# Reading an antibody interface on D-alanyl carrier protein

The site on D-alanyl carrier protein from Bacillales poses a mixed chemical problem. Exposed methionine, valine, leucine and phenylalanine side chains lie among acidic residues, small hydroxyl groups and an arginine. A binder has to cover the greasy surface while giving any polar group it buries a substitute for the water it loses.

The binder here is an antibody Fv, and each variant is compared with the incumbent, the best design so far. All structures and binding outcomes are computed, not measured.

Target sequence: MEFNEKVLDLLAEVTETEEVKDDLNLNLFDEGLLDSMGTVQLLMEVESTLDITVPVSEFDRETWATPAMIIERLKEFE

Starting design: VH: QVQLQESGPGLVKPSQTLSLTCSFSGFSLNTSVIGLGWIRQPSGKGLEWLAHIESNDKTDYNPSLKSRLTISKDTSKNQVSLKITSVTAADTAVYFCARELNVFKILESWGQGTLVTVSS VL: DIQMTQSTSSLSASVGDRVTITCRASQSISDDLNWYQQKPGKAVKLLIYWASRLQSGVPSRFSGSGSGTDYTLTISSLQQEDFATYFCQQGHSLPITFGQGTKLEIK

Structure prediction before any mutation:
């Protein structure tokens, strides 16, 4: 619960919308809410705030596309 | 603002080691998702990616040149170096460094390049 | 390695023309395709990333399209400053690879 809320707060900050907290199946790339630099910012904030380093080989826009997917993928590297 | 500047020897003799330096500002190599890459362009030819390095000295090299390449960084000076051993005329090129969004393999910002000529 | 092919090495056009430059990958690259502009004596400039996303600060006359193995850069109305060489680049797998380039000459 606390972990999920932290990730959603970061997503809301990076995407500049609270919608990410209301629709966990929103495709963030298709909706234009995450561009290349926004995604880099998210991963940097996750490193600094949650102490999680995502291996670059594990990231892709299809399996990290929604708030729900991002939460589950980040738990794998927690 | 992001800035990158290459420097190199200009002229190198065959069989010697070519050493290049990229000095950068406006960002840090403190995360795995942003790195610094090296690209070269022989005269009248296309672009060839050589290597990249990121925050924890994690490196990847173009397999076609891997045995001759070494990339390293000095974060206290905001510098990245590239060495190419046993150079031949085929290594004559303009050498560029670039900020690479490693997670996406996007070469987002480039330096202006430095010409290196391999000649006896 | 993924080979990138730009079948046209140079082309000439007039100011105001619509120009298309094509790029083909040796295998599907899932829209991990970037376009760059190179002018003599200047830093290479990223134009398009992820096949169709316009980089910040790039004029809207530039656009990208395509999917799978076939990609296109379009300049909708060619301007004097668009004289340059254009490269495609795949960001799907290492090593990063580029097309051979297409030199655009203005008549």
């Amino acid at each position: 619960m606390e972990f999920n809320e932290k990730v959603l707060d970061l997503l809301a900050e990076v995407t500049e919308t609270e919608e990410v907290k209301d629709d966990l199946n929103l495709n963030l790339f298709d909706e234009g809410l995450l561009d290349s630099m926004g995604t880099v910012q998210l991963l940097m904030e996750v490193e600094s705030t949650l102490d999680i380093t995502v291996p670059v080989s594990e990231f892709d826009r299809e399996t990290w596309a929604t708030p729900a997917m991002i939460i589950e993928r980040l738990k794998e590297f927690e | 603002q992001v800035q990158l500047q290459e420097s190199g020897p200009g002229l190198v003799k065959p069989s010697q080691t070519l050493s290049l330096t990229c000095s950068f500002s406006g960002f840090s190599l403190n995360t795995s998702v942003i790195g610094l890459g090296w690209i070269r362009q022989p005269s009248g030819k296309g672009l060839e990616w050589l290597a990249h390095i990121e925050s924890n000295d994690k490196t990847d090299y173009n397999p076609s040149l891997k045995s001759r390449l070494t990339i390293s960084k000095d974060t206290s000076k905001n510098q990245v170096s590239l060495k190419i051993t046993s150079v031949t005329a085929a290594d004559t090129a303009v050498y560029f460094c670039a900020r690479e969004l490693n997670v996406f393999k996007i070469l987002e910002s480039w330096g202006q390049g430095t010409l290196v000529t391999v000649s006896s | 390695d993924i080979q990138m092919t730009q079948s046209t090495s140079s082309l000439s056009a007039s100011v105001g023309d619509r120009v298309t430059i094509t790029c083909r990958a040796s295998q599907s690259i899932s829209d991990d395709l970037n376009w760059y502009q190179q002018k003599p004596g200047k830093a290479v400039k990223l134009l398009i990333y992820w096949a169709s996303r316009l980089q910040s600060g790039v004029p809207s006359r530039f656009s990208g399209s395509g999917s799978g193995t076939d990609y296109t850069l379009t300049i909708s109305s060619l301007q004097q400053e668009d004289f340059a060489t254009y490269f495609c680049q795949q960001g799907h797998s290492l090593p990063i690879t580029f097309g051979q380039g297409t030199k655009l000459e203005i008549k």

Numbering runs sequentially along each chain and follows no antibody scheme. In the starting model, heavy-chain T31, V33 and I34 rest on target M44, L43 and V40, respectively. Heavy-chain L101, V103 and F104 together cover target S36, M37, T39, V40 and F59. The light chain meets target F29, D35, S36 and R61, and light-chain D32 forms a salt bridge with that arginine.

## 1. Heavy-chain S32R

Incorporating heavy-chain S32R is predicted to reduce affinity sharply. The serine, in CDR-H1, only grazes target E47, T53, V54 and V56. Arginine might seem a natural partner for the glutamate, but the variant has no reliable placement on the target. One inference is that a long, charged side chain suits this partly nonpolar patch poorly. The starting design stays.

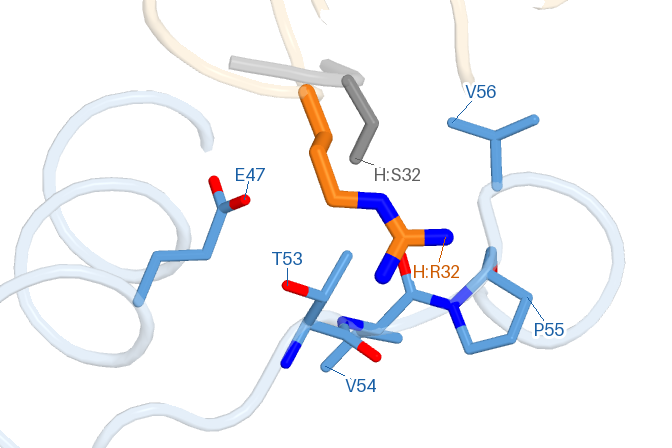
Heavy-chain S32R laid onto the earlier pose, with the old side chain gray, the new one orange, and target E47, T53, V54 and V56 blue. Each close-up shows one of several predicted models, with close polar atoms joined by dashes; the description keeps to bonds found in a majority of the models.

## 2. Light-chain R53I

Light-chain R53I makes predicted binding much weaker. This CDR-L2 arginine donates a hydrogen bond to the backbone of target F29, which an isoleucine side chain cannot do. No convincing complex emerges, suggesting that in this setting nothing makes up for the lost bond.

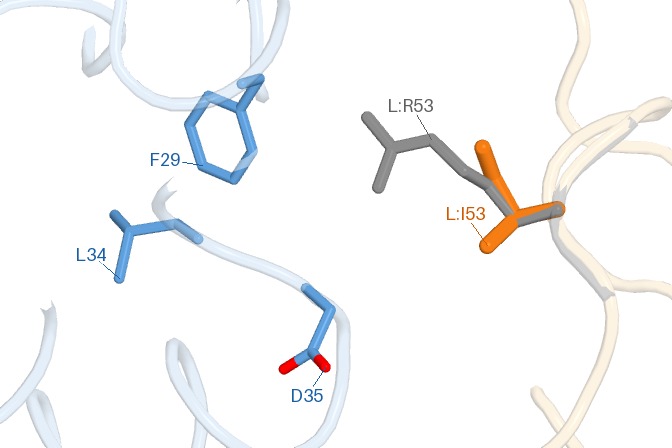
Light-chain R53I superimposed on the earlier pose, beside target F29, L34 and D35.

## 3. Heavy-chain S32R/L101T and light-chain S30Y

For heavy-chain S32R/L101T with light-chain S30Y, the computed consequence is a large loss of binding. In the incumbent, heavy-chain L101 of CDR-H3 lies against target M37 and V40, and light-chain S30 of CDR-L1 makes a backbone hydrogen bond to target R61. Threonine offers less nonpolar surface than leucine, but the new complex is too uncertain to inspect. Heavy-chain S32R is damaging alone, so the other mutations cannot be judged.

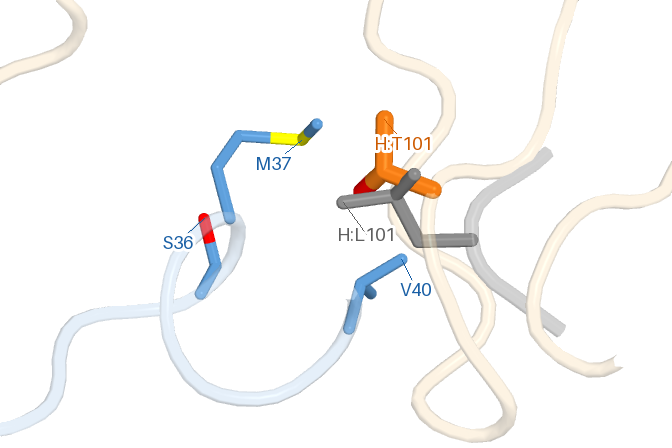
Heavy-chain L101T laid onto the earlier pose, with target S36, M37 and V40.

## 4. Heavy-chain S32Y

When introduced into the starting design, heavy-chain S32Y improves predicted binding. Where serine hardly reaches, tyrosine lies against target E47, T53, V54 and V56 and hydrogen-bonds to the V54 backbone. Its ring probably fills available space without adding charge, while the hydrogen bond satisfies a polar group there.

Heavy-chain V33 also gains contact with target V40, although light-chain S30 loses its bond to target R61. This variant becomes the incumbent.

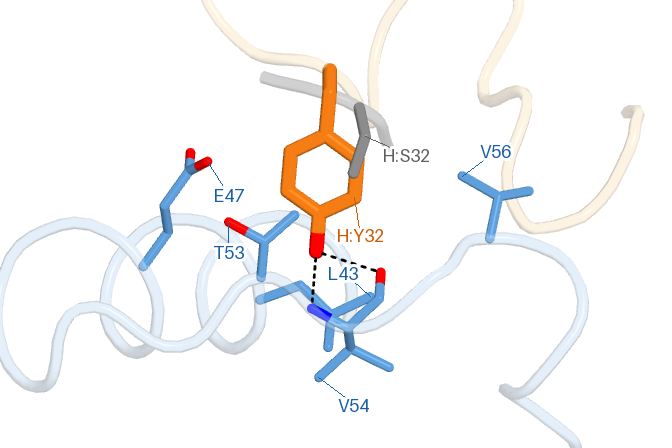
Heavy-chain S32Y among target L43, E47, T53, V54 and V56.

## 5. Heavy-chain Y32H and light-chain Y49N/W50D

Incorporating heavy-chain Y32H with light-chain Y49N/W50D is expected to reduce affinity. Histidine keeps the hydrogen bond to target V54, but its packing shrinks to target T53. In the light-chain framework, N49 only brushes target S36, which the tyrosine covers.

Light-chain W50, in CDR-L2, spans target F29, D35, S36 and R61. The aspartate replacing it hydrogen-bonds to target S36 and both touches and forms a salt bridge with target R61, which heavy-chain F104 now contacts too. These polar gains may not repay the lost aromatic surface, though no single mutation can be blamed. The incumbent holds.

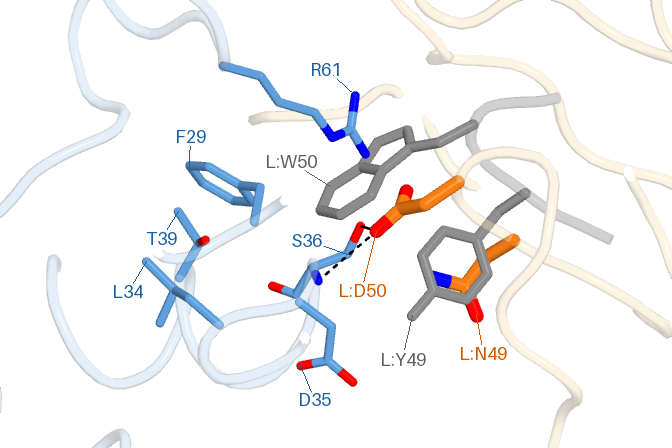
Light-chain Y49N/W50D with target F29, D35, S36 and R61.

## 6. Heavy-chain V33L/V103L and light-chain R53I

Heavy-chain V33L/V103L with light-chain R53I makes modelled binding far weaker. In the incumbent, heavy-chain V33 sits against target V40 and L43, and heavy-chain V103 against target V56 and F59. The variant enlarges both valines and removes the arginine that bonds to target F29. With no dependable structure, these effects cannot be separated here.

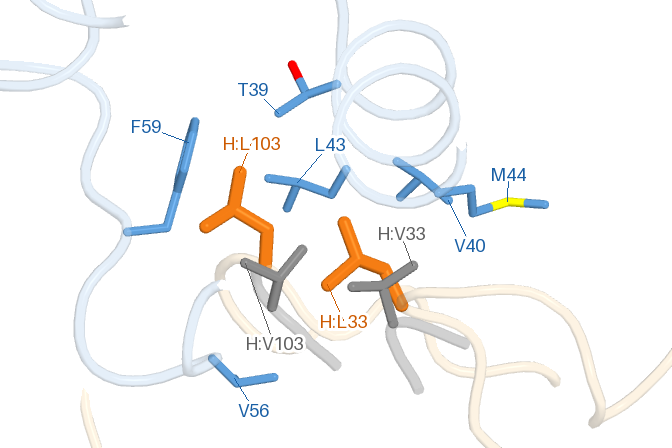
Heavy-chain V33L/V103L overlaid on the earlier pose, near target V40, L43, V56 and F59.

## 7. Heavy-chain V33L/N56E and light-chain S52D

The predicted consequence of heavy-chain V33L/N56E with light-chain S52D is a large loss of binding. Neither heavy-chain N56 in CDR-H2 nor light-chain S52 in CDR-L2 consistently touches the target in the incumbent. Suspicion falls on the valine's replacement beside target V40 and L43, although extra negative charge near an acidic protein could also matter. The model settles on no trustworthy arrangement.

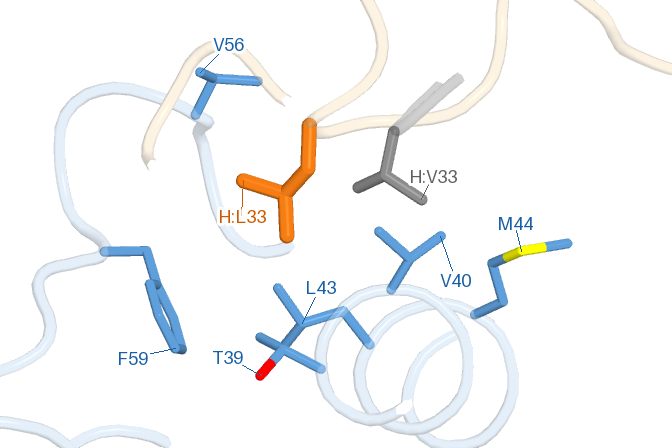
Heavy-chain V33L with target T39, V40, L43 and M44.

## 8. Heavy-chain V33L

Introduced alone, heavy-chain V33L severely impairs predicted binding and leaves no credible pose. This mutation could therefore account for both preceding losses. Leucine is hydrophobic like valine, but it is longer and branches farther from the backbone. The fit against target V40 and L43 apparently depends on shape as well as greasiness.

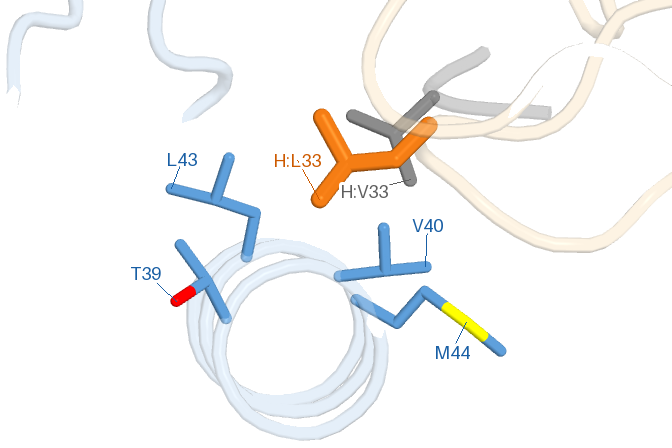
Heavy-chain V33L placed on the earlier pose, beside target T39, V40, L43 and M44.

## 9. Heavy-chain V103L

Incorporating heavy-chain V103L is predicted to reduce affinity greatly. The CDR-H3 valine meets target V56 and F59, whereas the leucine variant cannot be placed with confidence. The interface as this incumbent arranges it may not accommodate a longer side chain, but there are no new contacts to confirm that. Valine stays.

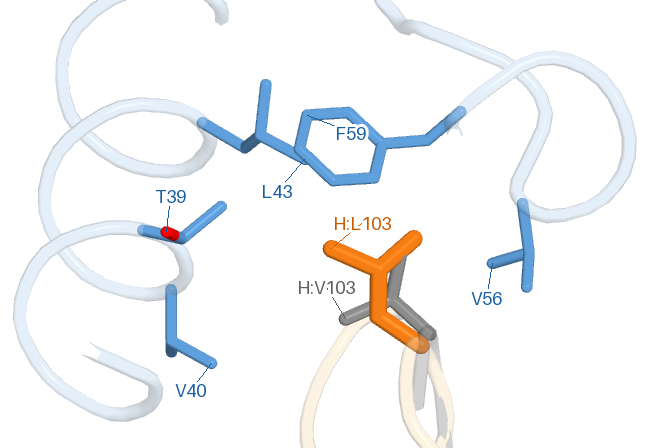
Heavy-chain V103L near target L43, V56 and F59.

## 10. Light-chain S52D

Light-chain S52D makes predicted binding essentially no different. Neither serine nor aspartate holds a steady contact with the target, consistent with a side chain left in water. Light-chain D31 picks up a backbone hydrogen bond to target R61, without evident benefit. The incumbent still carries only heavy-chain S32Y.

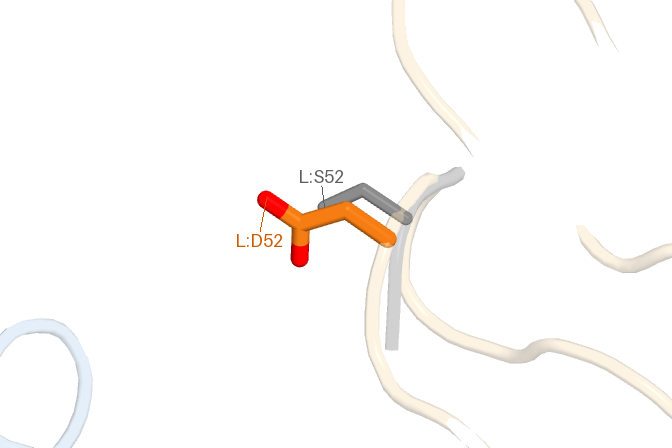
Light-chain S52D, with no target residue near enough to be drawn.

## 11. Light-chain S52D/R53I/I96W

For light-chain S52D/R53I/I96W, the computed consequence is a large gain in binding. Light-chain D52 now forms a salt bridge with target R61. Light-chain I53 gives up the arginine's hydrogen bond and instead nestles against target F29 and R61. Light-chain W96, in CDR-L3, has no lasting target contact, just like the isoleucine it replaces.

The surroundings shift too. Light-chain D32 loses its salt bridge to target R61, and light-chain W50 trades target D35 and S36 for F59. Heavy-chain R99 and N102 gain contact with target M37 and V56, respectively.

Recall that light-chain S52D alone is neutral, and light-chain R53I alone harms the starting design. Plausibly they cooperate: removing the binder's positive charge lets target R61 approach, while aspartate supplies a partner. An indirect contribution from the new tryptophan cannot be excluded, so the credit belongs to the set. All three mutations join heavy-chain S32Y in the new incumbent.

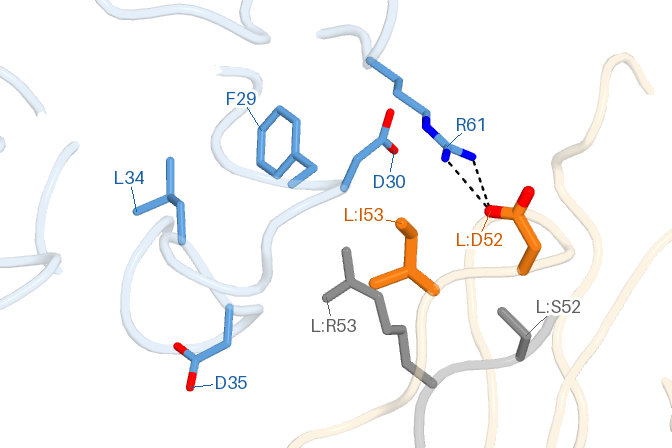
Light-chain S52D/R53I with target F29, D30, D35 and R61.

## 12. Heavy-chain V103L

When introduced into this incumbent, heavy-chain V103L has no appreciable effect on predicted binding. Leucine touches target L43, V56 and F59, just as valine now does, while heavy-chain V33 loses contact with target L43. The contrast with variant 9 suggests that the rearranged interface is more forgiving, although the contacts do not show why. The mutation is not kept.

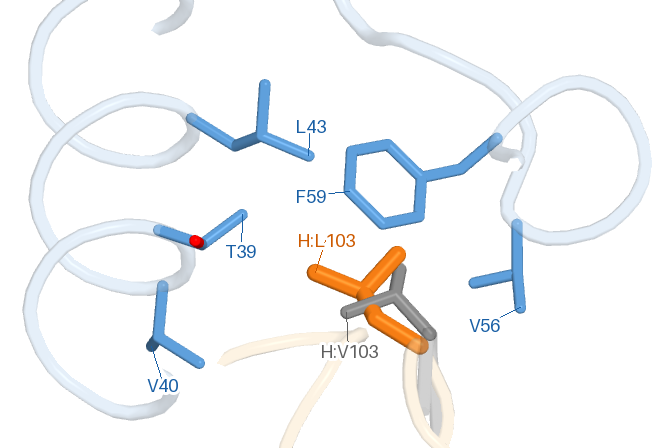
Heavy-chain V103L among target T39, V40, L43, V56 and F59.

## 13. Heavy-chain G35A/N102K/V103L

Incorporating heavy-chain G35A/N102K/V103L is expected to leave affinity about the same. Heavy-chain position 35, in CDR-H1, makes no steady target contact as either residue. Heavy-chain K102 only skims target V56, where asparagine packs, and heavy-chain L103 keeps the valine's partners. Heavy-chain Y32 and V33 lose contact with target E47 and L43, respectively. Those contacts seem dispensable or compensated here, and the incumbent stands.

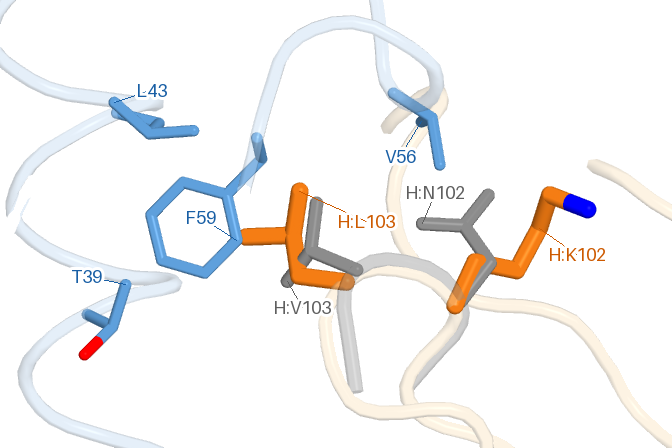
Heavy-chain N102K/V103L beside target T39, L43, V56 and F59.

## 14. Heavy-chain Y32S/K58N and light-chain I53K

Heavy-chain Y32S/K58N with light-chain I53K makes modelled binding much weaker. Heavy-chain S32 and T31 hydrogen-bond to target E47, but the tyrosine's broad packing and its bond to target V54 vanish. Heavy-chain V33 and L101 also slip off target V40 and S36, respectively. Heavy-chain position 58, in CDR-H2, has no regular target partner either way.

Light-chain K53 still touches target F29 and forms a salt bridge with target D30, yet puts positive charge near target R61. Repulsion and the missing ring are both plausible causes, and the variant is discarded.

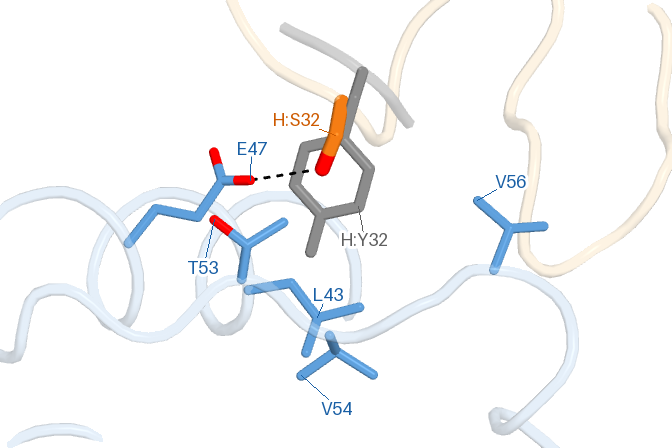
Heavy-chain Y32S with target E47, T53, V54 and V56.

## 15. Heavy-chain D60F/E100D and light-chain D52S

The predicted consequence of heavy-chain D60F/E100D with light-chain D52S is a large loss of binding. At light-chain position 52, the salt bridge to target R61 becomes a hydrogen bond. Heavy-chain F104 gains contact with target F29, without rescuing the variant.

The result fits an important role for the charge pair. However, heavy-chain positions 60 in CDR-H2 and 100 in CDR-H3 could influence loop shape, even though neither steadily touches the target before or after. The incumbent is unchanged.

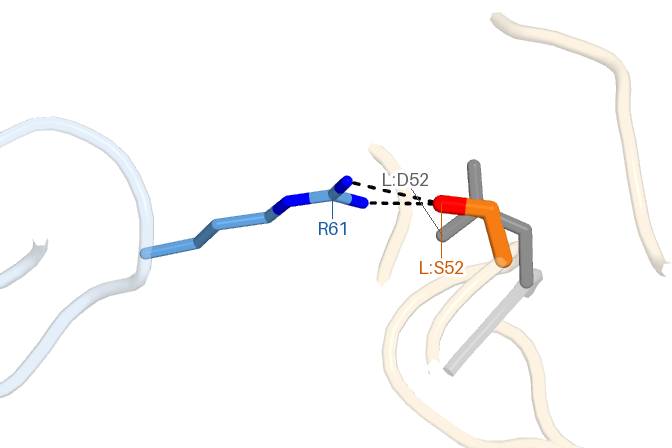
Light-chain D52S beside target R61.

## 16. Heavy-chain Y32T and light-chain D52W/Q55L

Introduced together, heavy-chain Y32T and light-chain D52W/Q55L severely impair predicted binding. They remove the ring lying on target E47, T53, V54 and V56, the charge paired with target R61, and the CDR-L2 glutamine's hydrogen bond to target S36. No well-defined complex results, and any of these losses could contribute. None of the mutations is kept.

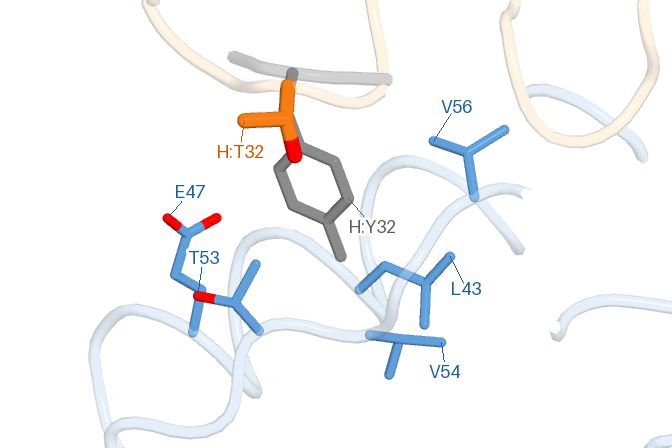
Heavy-chain Y32T near target E47, T53, V54 and V56.

## The final design and what this target wants

The best design overall is variant 11, carrying heavy-chain S32Y and light-chain S52D/R53I/I96W. Its interface is confidently modelled, and its predicted binding is far better than that of the starting design.

Final design: VH: QVQLQESGPGLVKPSQTLSLTCSFSGFSLNTYVIGLGWIRQPSGKGLEWLAHIESNDKTDYNPSLKSRLTISKDTSKNQVSLKITSVTAADTAVYFCARELNVFKILESWGQGTLVTVSS VL: DIQMTQSTSSLSASVGDRVTITCRASQSISDDLNWYQQKPGKAVKLLIYWADILQSGVPSRFSGSGSGTDYTLTISSLQQEDFATYFCQQGHSLPWTFGQGTKLEIK

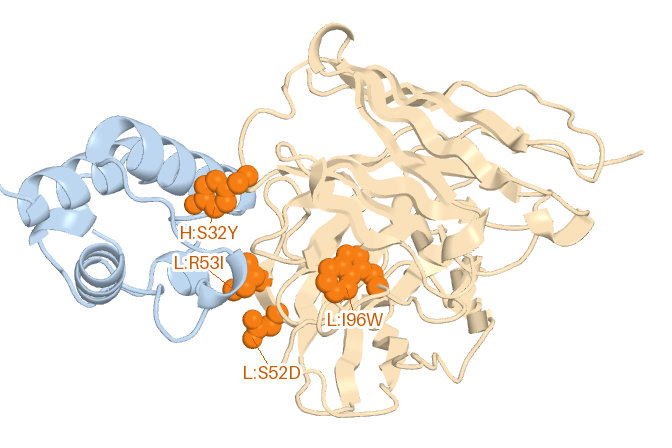
The whole final complex, with the target pale blue, the binder pale orange, and side chains that differ from the start as orange spheres.

On the heavy chain, the predictions favor tyrosine at position 32, covering target E47, T53, V54 and V56 and bonding to the V54 backbone. They also favor compact valine at heavy-chain position 33, against target V40 and L43. Heavy-chain L101, V103 and F104 provide nonpolar cover from target M37 across to F59, with leucine tolerated at position 103 only after the light-chain changes.

On the light chain, they favor an acid at position 52 beside a hydrophobic residue at 53, engaging target R61 and F29. That pairing is supported only in the company of light-chain W96. Aromatic light-chain Y49 and W50, and polar light-chain Q55 beside target S36, also appear worth keeping, though the evidence comes from combined mutations.

The predictions argue against arginine at heavy-chain position 32 and leucine at heavy-chain position 33. More tentatively, they discourage placing positive charge beside target R61 or trading broad aromatic packing for small polar side chains, even when those side chains make new hydrogen bonds.